The target was a DUF2634 domain-containing protein from the Terrabacteria group.

Target sequence: MSFSIAIENGDIAIQGDHFKLVDGTEKLTQDLTVWLKERFQSDRFHPQYGSTLDNYIGGVISSVTVYEIESEVNRVLRNYQSIQVKKFREDPSKFSPAEILAEITNISSNVYYDYLEVYIYFKTYQGTNGKIKLDVSVG

Starting nanobody, numbered sequentially along the chain: QVQLQESGGGLVQPGGSLRLSCAASGDISSILAEGWYRQSPGKQRELVATIYSNGATEHVYSVKGRFTISRENAKNAWYLQMNSLKPEDTGVYYCHALLDLFRFSWGQGTQVTVSS

The predicted pose of the binder on its target:
């Protein structure tokens, strides 16, 4: 089983006088969200971390850019999964079934005049469902 | 490809026991974890128990203390010993293998019915 410090409203969450922790599917959802929001290759110690979604800020929404954004989301989730597999092989005891990214079930988008809403649906090894909503401002 | 075949299901009275077996064939070197799911009437398929490559096990809370997963590597087989069975354990039980890149392979399912 592994834990992360909870992040709420873009900041570290506190529960009483302690850091709030997340585990299981909540941890997975938070981890993937953070990976999608951080700039790819900005952390030299974690070169697969992050996304290139910030490249689309201030651009034009089209069917091509929607496809590219959804493709980048898929790449990020696959990278996370690949790293998770490697860590699982090293020490399976560190993983609960609820935190293992087993399936990316759907990536879909709603297009608005000045932003794109990206919905990401996934399933864990335990069989629990996860959902991420990501806003990509383009103009 | 990994092929899985379940056996050992059936009808049993409350409080009884059953032992499910799963045999694997094909590319068994790709298996990261073995386990059992079940699907009760009107419900989604849920993990019951899994055994990881290093031998660590996980059981869902509702079966802890009653069900035990085990593995026999020499036979490429794993088992679910189900004791103190309850009517709520009724369902179709699927063996599964978690493969490289966390892909799934499934058996066809075996019916377990707990009723008086």
């Amino acid at each position: 089983m592994s834990f992360s410090i909870a992040i709420e409203n873009g900041d570290i969450a506190i529960q009483g006088d302690h850091f709030k922790l997340v585990d299981g599917t909540e941890k997975l959802t938070q981890d993937l969200t953070v990976w999608l929001k951080e700039r790819f290759q900005s952390d030299r110690f974690h070169p697969q971390y992050g996304s290139t979604l910030d490249n689309y800020i201030g651009g034009v929404i089209s069917s091509v850019t929607v496809y590219e954004i959804e493709s980048e989301v898929n790449r990020v989730l696959r990278n996370y999964q690949s790293i998770q597999v490697k860590k699982f092989r090293e020490d399976p005891s560190k993983f609960s079934p609820a935190e293992i990214l087993a399936e990316i079930t759907n990536i879909s988008s709603n297009v608005y005049y000045d932003y794109l809403e990206v919905y990401i649906y996934f399933k864990t090894y335990q069989g629990t469902n996860g959902k991420i909503k990501l806003d990509v401002s383009v103009g | 490809q990994v092929q899985l075949q379940e056996s050992g299901g059936g009808l049993v009275q409350p409080g009884g026991s059953l032992r499910l077996s799963c045999a694997a064939s094909g590319d068994i070197s790709s298996i990261l974890a073995e386990g059992w799911y079940r699907q009760s009437p009107g419900k989604q398929r849920e993990l019951v128990a899994t055994i990881y490559s290093n031998g660590a096990t996980e059981h869902v809370y509702s079966v802890k203390g009653r069900f035990t997963i085990s593995r026999e590597n020499a036979k490429n087989a794993w088992y679910l010993q189900m004791n103190s069975l309850k009517p709520e354990d009724t369902g179709v039980y699927y063996c599964h293998a978690l493969l490289d890149l966390f892909r799934f392979s499934w058996g066809q399912g075996t019916q377990v019915t707990v009723s008086s």

All structures and outcomes here were computed, not measured, with each effect derived by comparing predicted interfaces.

In the first trial, changing the binder's tyrosine 52 to leucine produced a large loss in predicted binding. In CDR2, Tyr52 had packed against the target's Phe88 and Pro92 and hydrogen-bonded to the backbone of Phe95. Leucine has neither an aromatic ring nor a hydroxyl, and the variant could not be placed reliably. The starting design remained the template, the best so far.

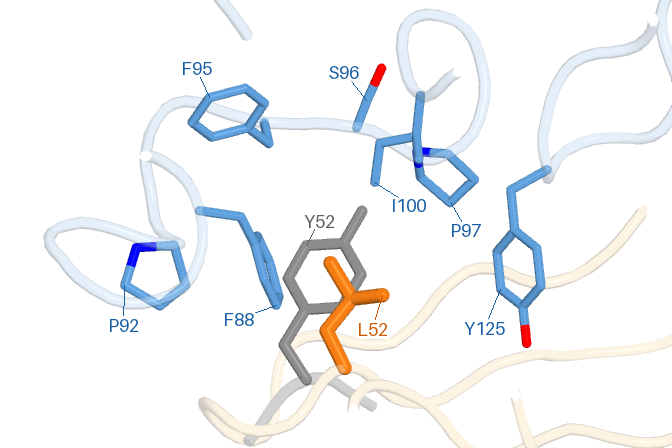
Tyrosine 52 to leucine near target Phe88, Pro92 and Phe95, with the old side chain gray, the new one orange and target residues blue. Throughout, dashed lines are the polar contacts of just the one model drawn; a bond that most other predictions lack is treated as absent in the text.

The glutamate 34 to glutamine variant showed better predicted binding and became the template. This CDR1 position only grazed the target's Tyr125 before and after, so the contacts did not explain the gain from removing its charge.

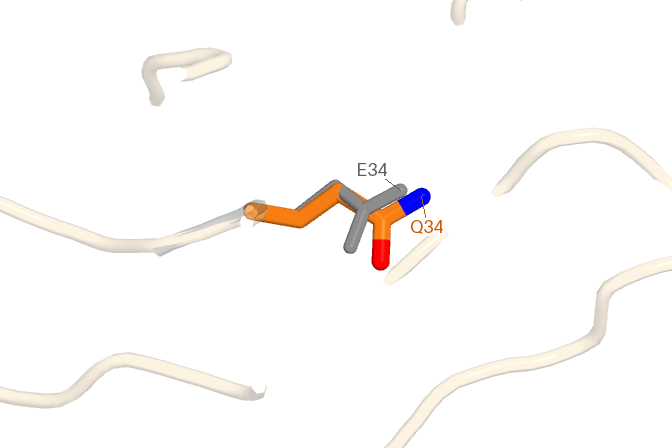
Glutamate 34 to glutamine, with no target residue close enough to draw.

Once alanine 56 was changed to arginine, the nanobody became a weaker binder in the prediction. In CDR2, alanine had only brushed the target's Ser93, whereas arginine packed against it and hydrogen-bonded to the backbones of Ser93 and Phe95. The added contacts left the loss unexplained, and the edit was dropped.

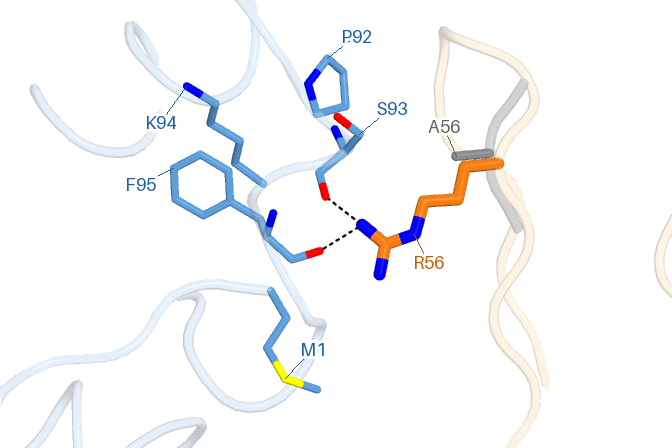
Alanine 56 to arginine beside target Ser93 and Phe95.

The binder with phenylalanine 104 changed to serine was predicted to outbind the template, and replaced it. Serine gave up this CDR3 position's packing against the target's Ala102 and Tyr125, and the binder's His96 lost its hydrogen bond to Tyr125. However, framework Gln44 gained one to the target's Asn129, so a small shift in the pose may have outweighed those losses.

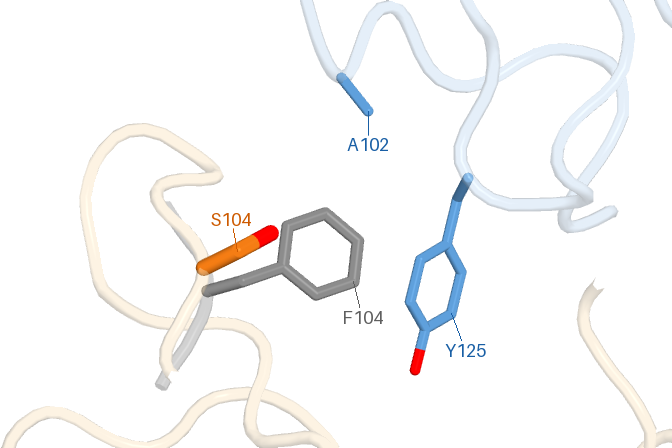
Phenylalanine 104 to serine near target Ala102 and Tyr125.

When leucine 32 was changed to methionine, predicted affinity held about steady, and the template kept leucine. In CDR1, Leu32 had rested against the target's Phe88 and Arg89, while methionine kept only Phe88. Another nonaromatic hydrophobic side chain of similar size apparently sufficed.

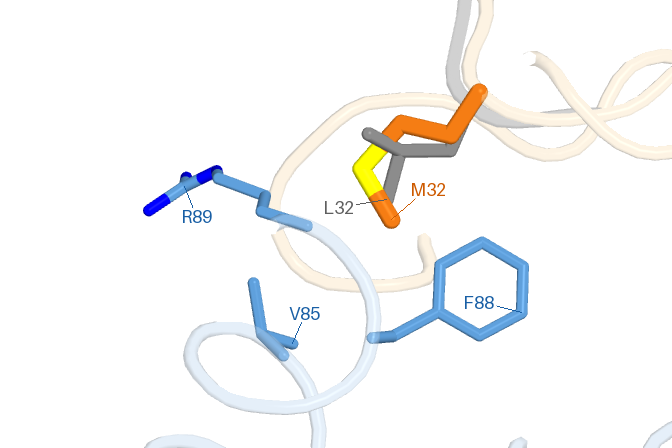
Leucine 32 to methionine beside target Val85, Phe88 and Arg89.

The phenylalanine 102 to isoleucine variant behaved as a severely compromised binder in the prediction and was discarded. In CDR3, Phe102 had packed against the target's Gln84, Val85, Phe88 and Ile100. Isoleucine gave no dependable pose, suggesting that this largely hydrophobic patch needed a broad, flat ring.

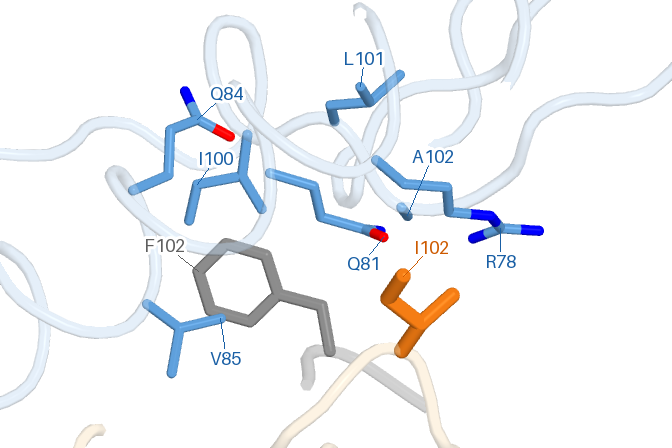
Phenylalanine 102 to isoleucine, laid onto the template's pose, near target Gln84, Val85 and Ile100.

Introduced together, glutamine 34 to methionine, tyrosine 52 to arginine and leucine 98 to glutamine produced a large loss in predicted binding and were dropped. No reliable pose emerged. Losing Tyr52 was a plausible cause, but the binder's Leu98 had packed against the target's Tyr125 from CDR3, and making it polar could also have hurt.

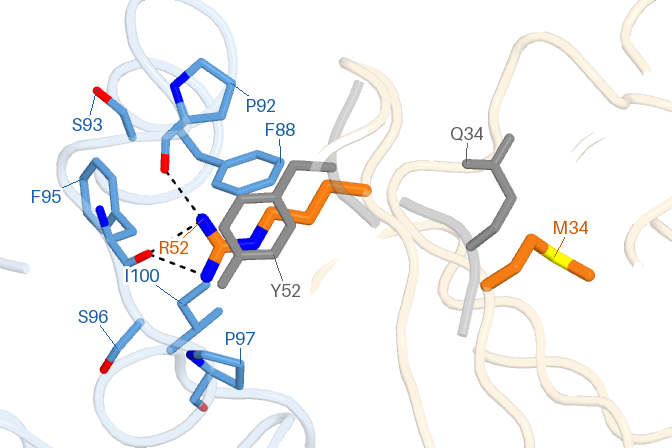
Tyrosine 52 to arginine and glutamine 34 to methionine, with target Phe88, Pro92 and Phe95.

The variant combining leucine 32 to phenylalanine, glycine 35 to serine and phenylalanine 102 to threonine showed far poorer predicted binding. It could not be positioned with confidence and was set aside. Gly35 had only skimmed the target's Tyr125, while the other two edits both altered packing against its Phe88. Small, polar threonine seemed a poor substitute for a ring, though no edit was isolated.

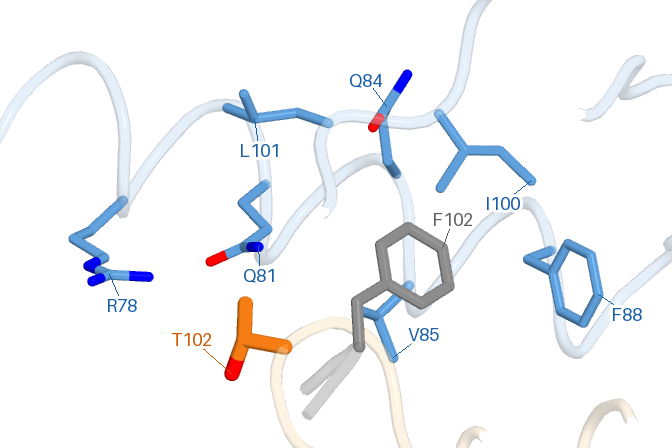
Phenylalanine 102 to threonine, laid onto the template's pose, near target Val85, Phe88 and Ile100.

Once serine 53 to glycine, leucine 101 to phenylalanine and phenylalanine 102 to methionine were introduced, the nanobody became a far weaker predicted binder, with no trustworthy pose. Ser53 in CDR2 had made only glancing contact with the target's Pro92, as had Leu101 in CDR3 with its Gln81 and Val85. That made losing Phe102 the likeliest cause, without proving it. The template stood.

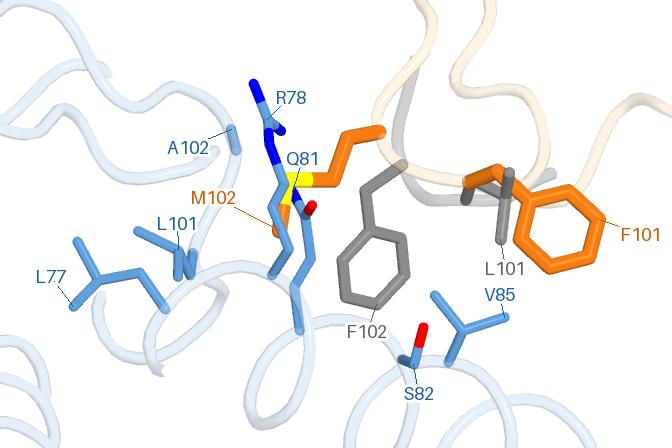
Phenylalanine 102 to methionine and leucine 101 to phenylalanine, laid onto the template's pose, near target Gln81 and Val85.

The binder with tyrosine 52 to histidine, histidine 96 to asparagine and leucine 101 to alanine underperformed the template in the prediction and was not kept. His52 still packed against the target's Phe88 and Pro92 but lacked the bond to Phe95, and the binder's Asn54 lost its bond to Ser93. In CDR3, Asn96 barely reached the target's Tyr125, where histidine had packed, while Ala101 gained a backbone hydrogen bond to Gln81. Keeping a ring at 52 may have preserved the pose, but the loss could not be assigned to one edit.

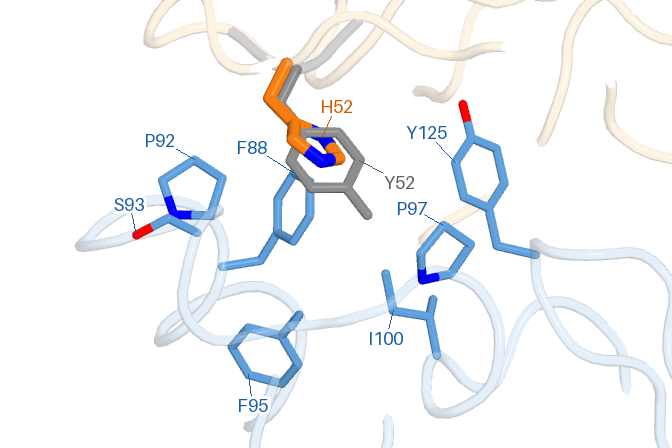
Tyrosine 52 to histidine beside target Phe88, Pro92 and Phe95.

With leucine 32 changed to valine, tyrosine 52 to glycine and asparagine 54 to tyrosine, predicted affinity fell sharply, and the template stayed. No credible pose remained. Glycine removed the side chain at 52 entirely, valine shortened a contact with the target's Phe88, and tyrosine replaced an asparagine that had packed against its Pro92 and bonded to Ser93. Any of these could have contributed.

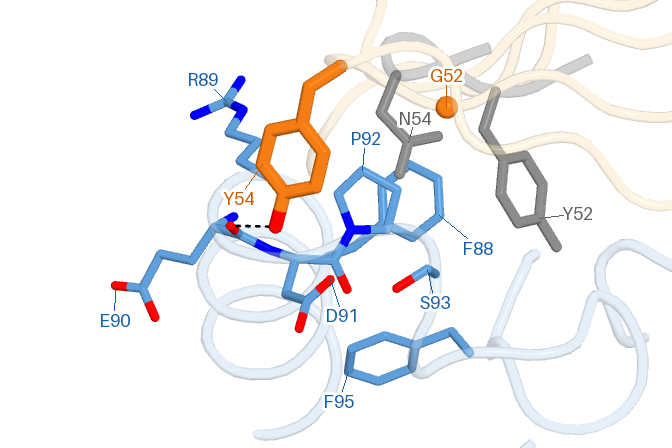
Tyrosine 52 to glycine and asparagine 54 to tyrosine near target Phe88, Pro92 and Ser93.

The variant with serine 53 to phenylalanine, alanine 56 to arginine and leucine 101 to phenylalanine behaved as an improved binder in the prediction and became the template. Where serine had grazed the target's Pro92, Phe53 packed against Phe88, Arg89 and Pro92. Arg56 packed against the target's Ser93 and bonded to its backbone, while Phe101 remained marginal. Since Arg56 alone had been unfavorable earlier, the ring at 53 was the likeliest contributor, although it was never tested alone.

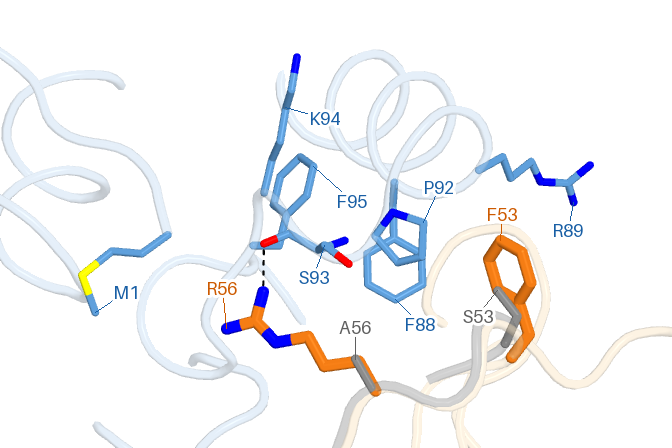
Alanine 56 to arginine and serine 53 to phenylalanine beside target Phe88, Arg89, Pro92 and Ser93.

Introduced into this template, glutamine 34 to glutamate, threonine 57 to lysine and serine 104 to isoleucine produced essentially no net change in predicted binding and were not adopted. Ile104 packed against the target's Tyr125, and the binder's His96 regained its hydrogen bond there. Position 34 still only grazed Tyr125, and position 57 in CDR2 made no lasting contact. Reversing the earlier glutamine edit may have offset a gain, or the extra contacts may have been worth little.

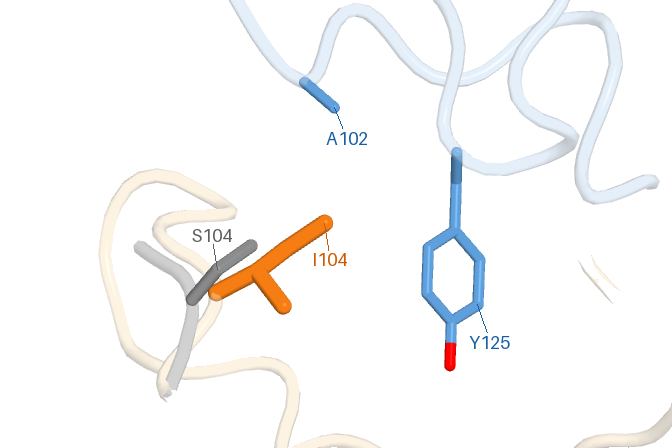
Serine 104 to isoleucine near target Ala102 and Tyr125.

The leucine 32 to phenylalanine variant, now tested alone, showed far poorer predicted binding and was dropped. Leucine had packed against the target's Phe88, but phenylalanine yielded no reliable pose. Given that methionine had been tolerated, the ring was probably too bulky or rigid for this space.

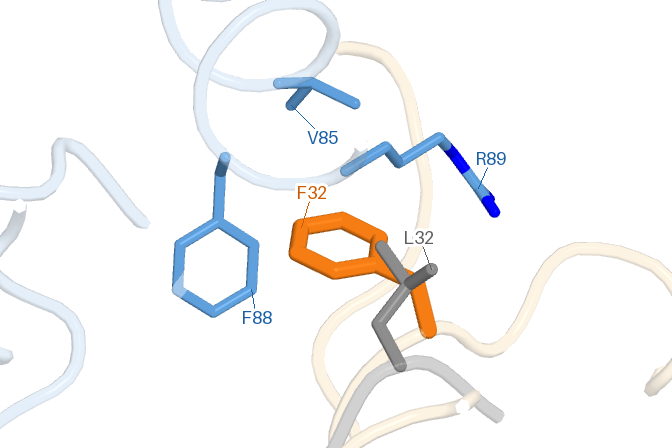
Leucine 32 to phenylalanine beside target Val85, Phe88 and Arg89.

Once phenylalanine 102 to isoleucine was introduced into the newer template, the nanobody became a far weaker predicted binder, so phenylalanine stayed. This time a pose was obtained, with Ile102 packing only against the target's Gln81. The binder's Ala33 gained packing against Tyr125, and its Phe101 against Gln81 and Gln84. However, three binder contacts vanished: Leu47 with Tyr125, Asn54 with Ser93, and the Asp100 salt bridge with Arg89. The ring appeared to hold the wider interface in register.

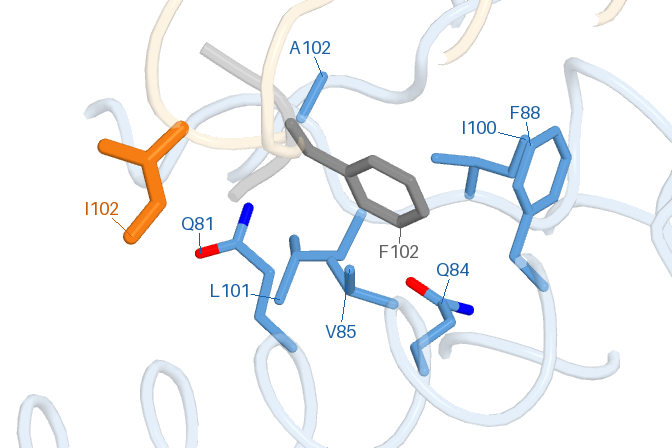
Phenylalanine 102 to isoleucine among target Gln81, Gln84, Val85, Phe88 and Ile100.

The binder with phenylalanine 102 changed to leucine was predicted to fall far short of the template and was discarded. Leucine reached the target's Gln81, Val85 and Ile100 but missed Gln84 and Phe88. The binder's Leu32, Leu47 and Asn54 also lost contacts with Phe88, Tyr125 and Ser93, respectively. Hydrophobicity alone was apparently not enough.

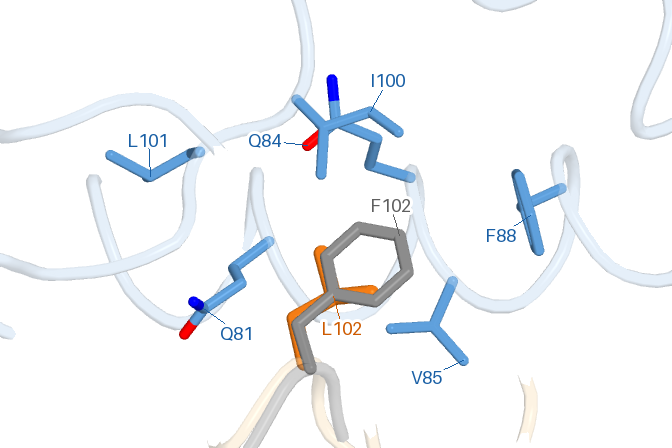
Phenylalanine 102 to leucine among target Gln81, Val85, Phe88 and Ile100.

When tyrosine 52 to leucine was retried on this template, predicted affinity again fell steeply, with no dependable pose, and tyrosine stayed. The neighboring Phe53 evidently could not make up for losing tyrosine's packing and its bond to the target's Phe95 backbone.

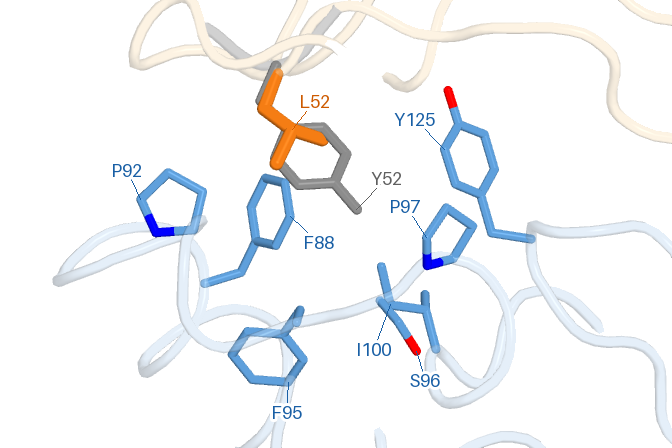
Tyrosine 52 to leucine, laid onto the template's pose, near target Phe88, Pro92 and Phe95.

The best design carried glutamate 34 to glutamine, serine 53 to phenylalanine, alanine 56 to arginine, leucine 101 to phenylalanine and phenylalanine 104 to serine. It was predicted to bind far better than the start, with moderate confidence in its interface.

Its sequence: QVQLQESGGGLVQPGGSLRLSCAASGDISSILAQGWYRQSPGKQRELVATIYFNGRTEHVYSVKGRFTISRENAKNAWYLQMNSLKPEDTGVYYCHALLDFFRSSWGQGTQVTVSS

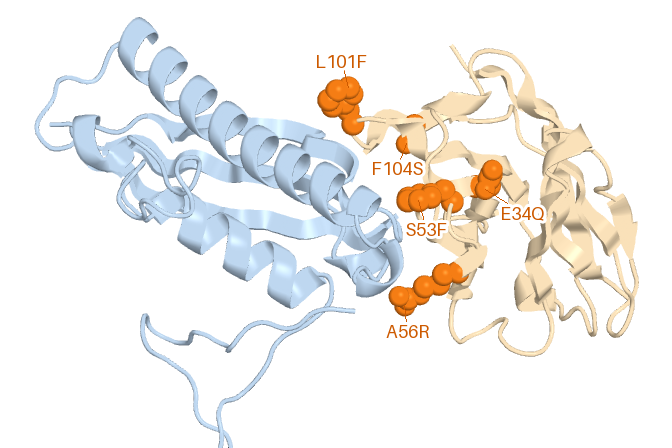
The whole final complex, with the target pale blue, the binder pale orange and side chains that differ from the start as orange spheres.

Above all, the predictions favored aromatic packing around the target's Phe88. That meant phenylalanine at binder position 102, also covering the target's Gln84, Val85 and Ile100, and tyrosine at 52, reaching its Pro92 and the Phe95 backbone. Position 32 suited leucine or methionine, and phenylalanine at 53 probably added useful packing.

The favored design also surrounded the target's Tyr125 with binder Tyr37, Leu47, Thr50, His96 and Leu98. Its polar links included binder Asp100 to Arg89, Asn54 to Ser93 and Gln44 to Asn129, though none of these residues was edited alone. At the margins, single edits favored glutamine over glutamate at 34 and serine over phenylalanine at 104.

The predictions argued against nonaromatic replacements at binder positions 52 and 102, against phenylalanine at 32, and against assuming that extra contacts, such as those of Arg56 on its own, mean tighter binding.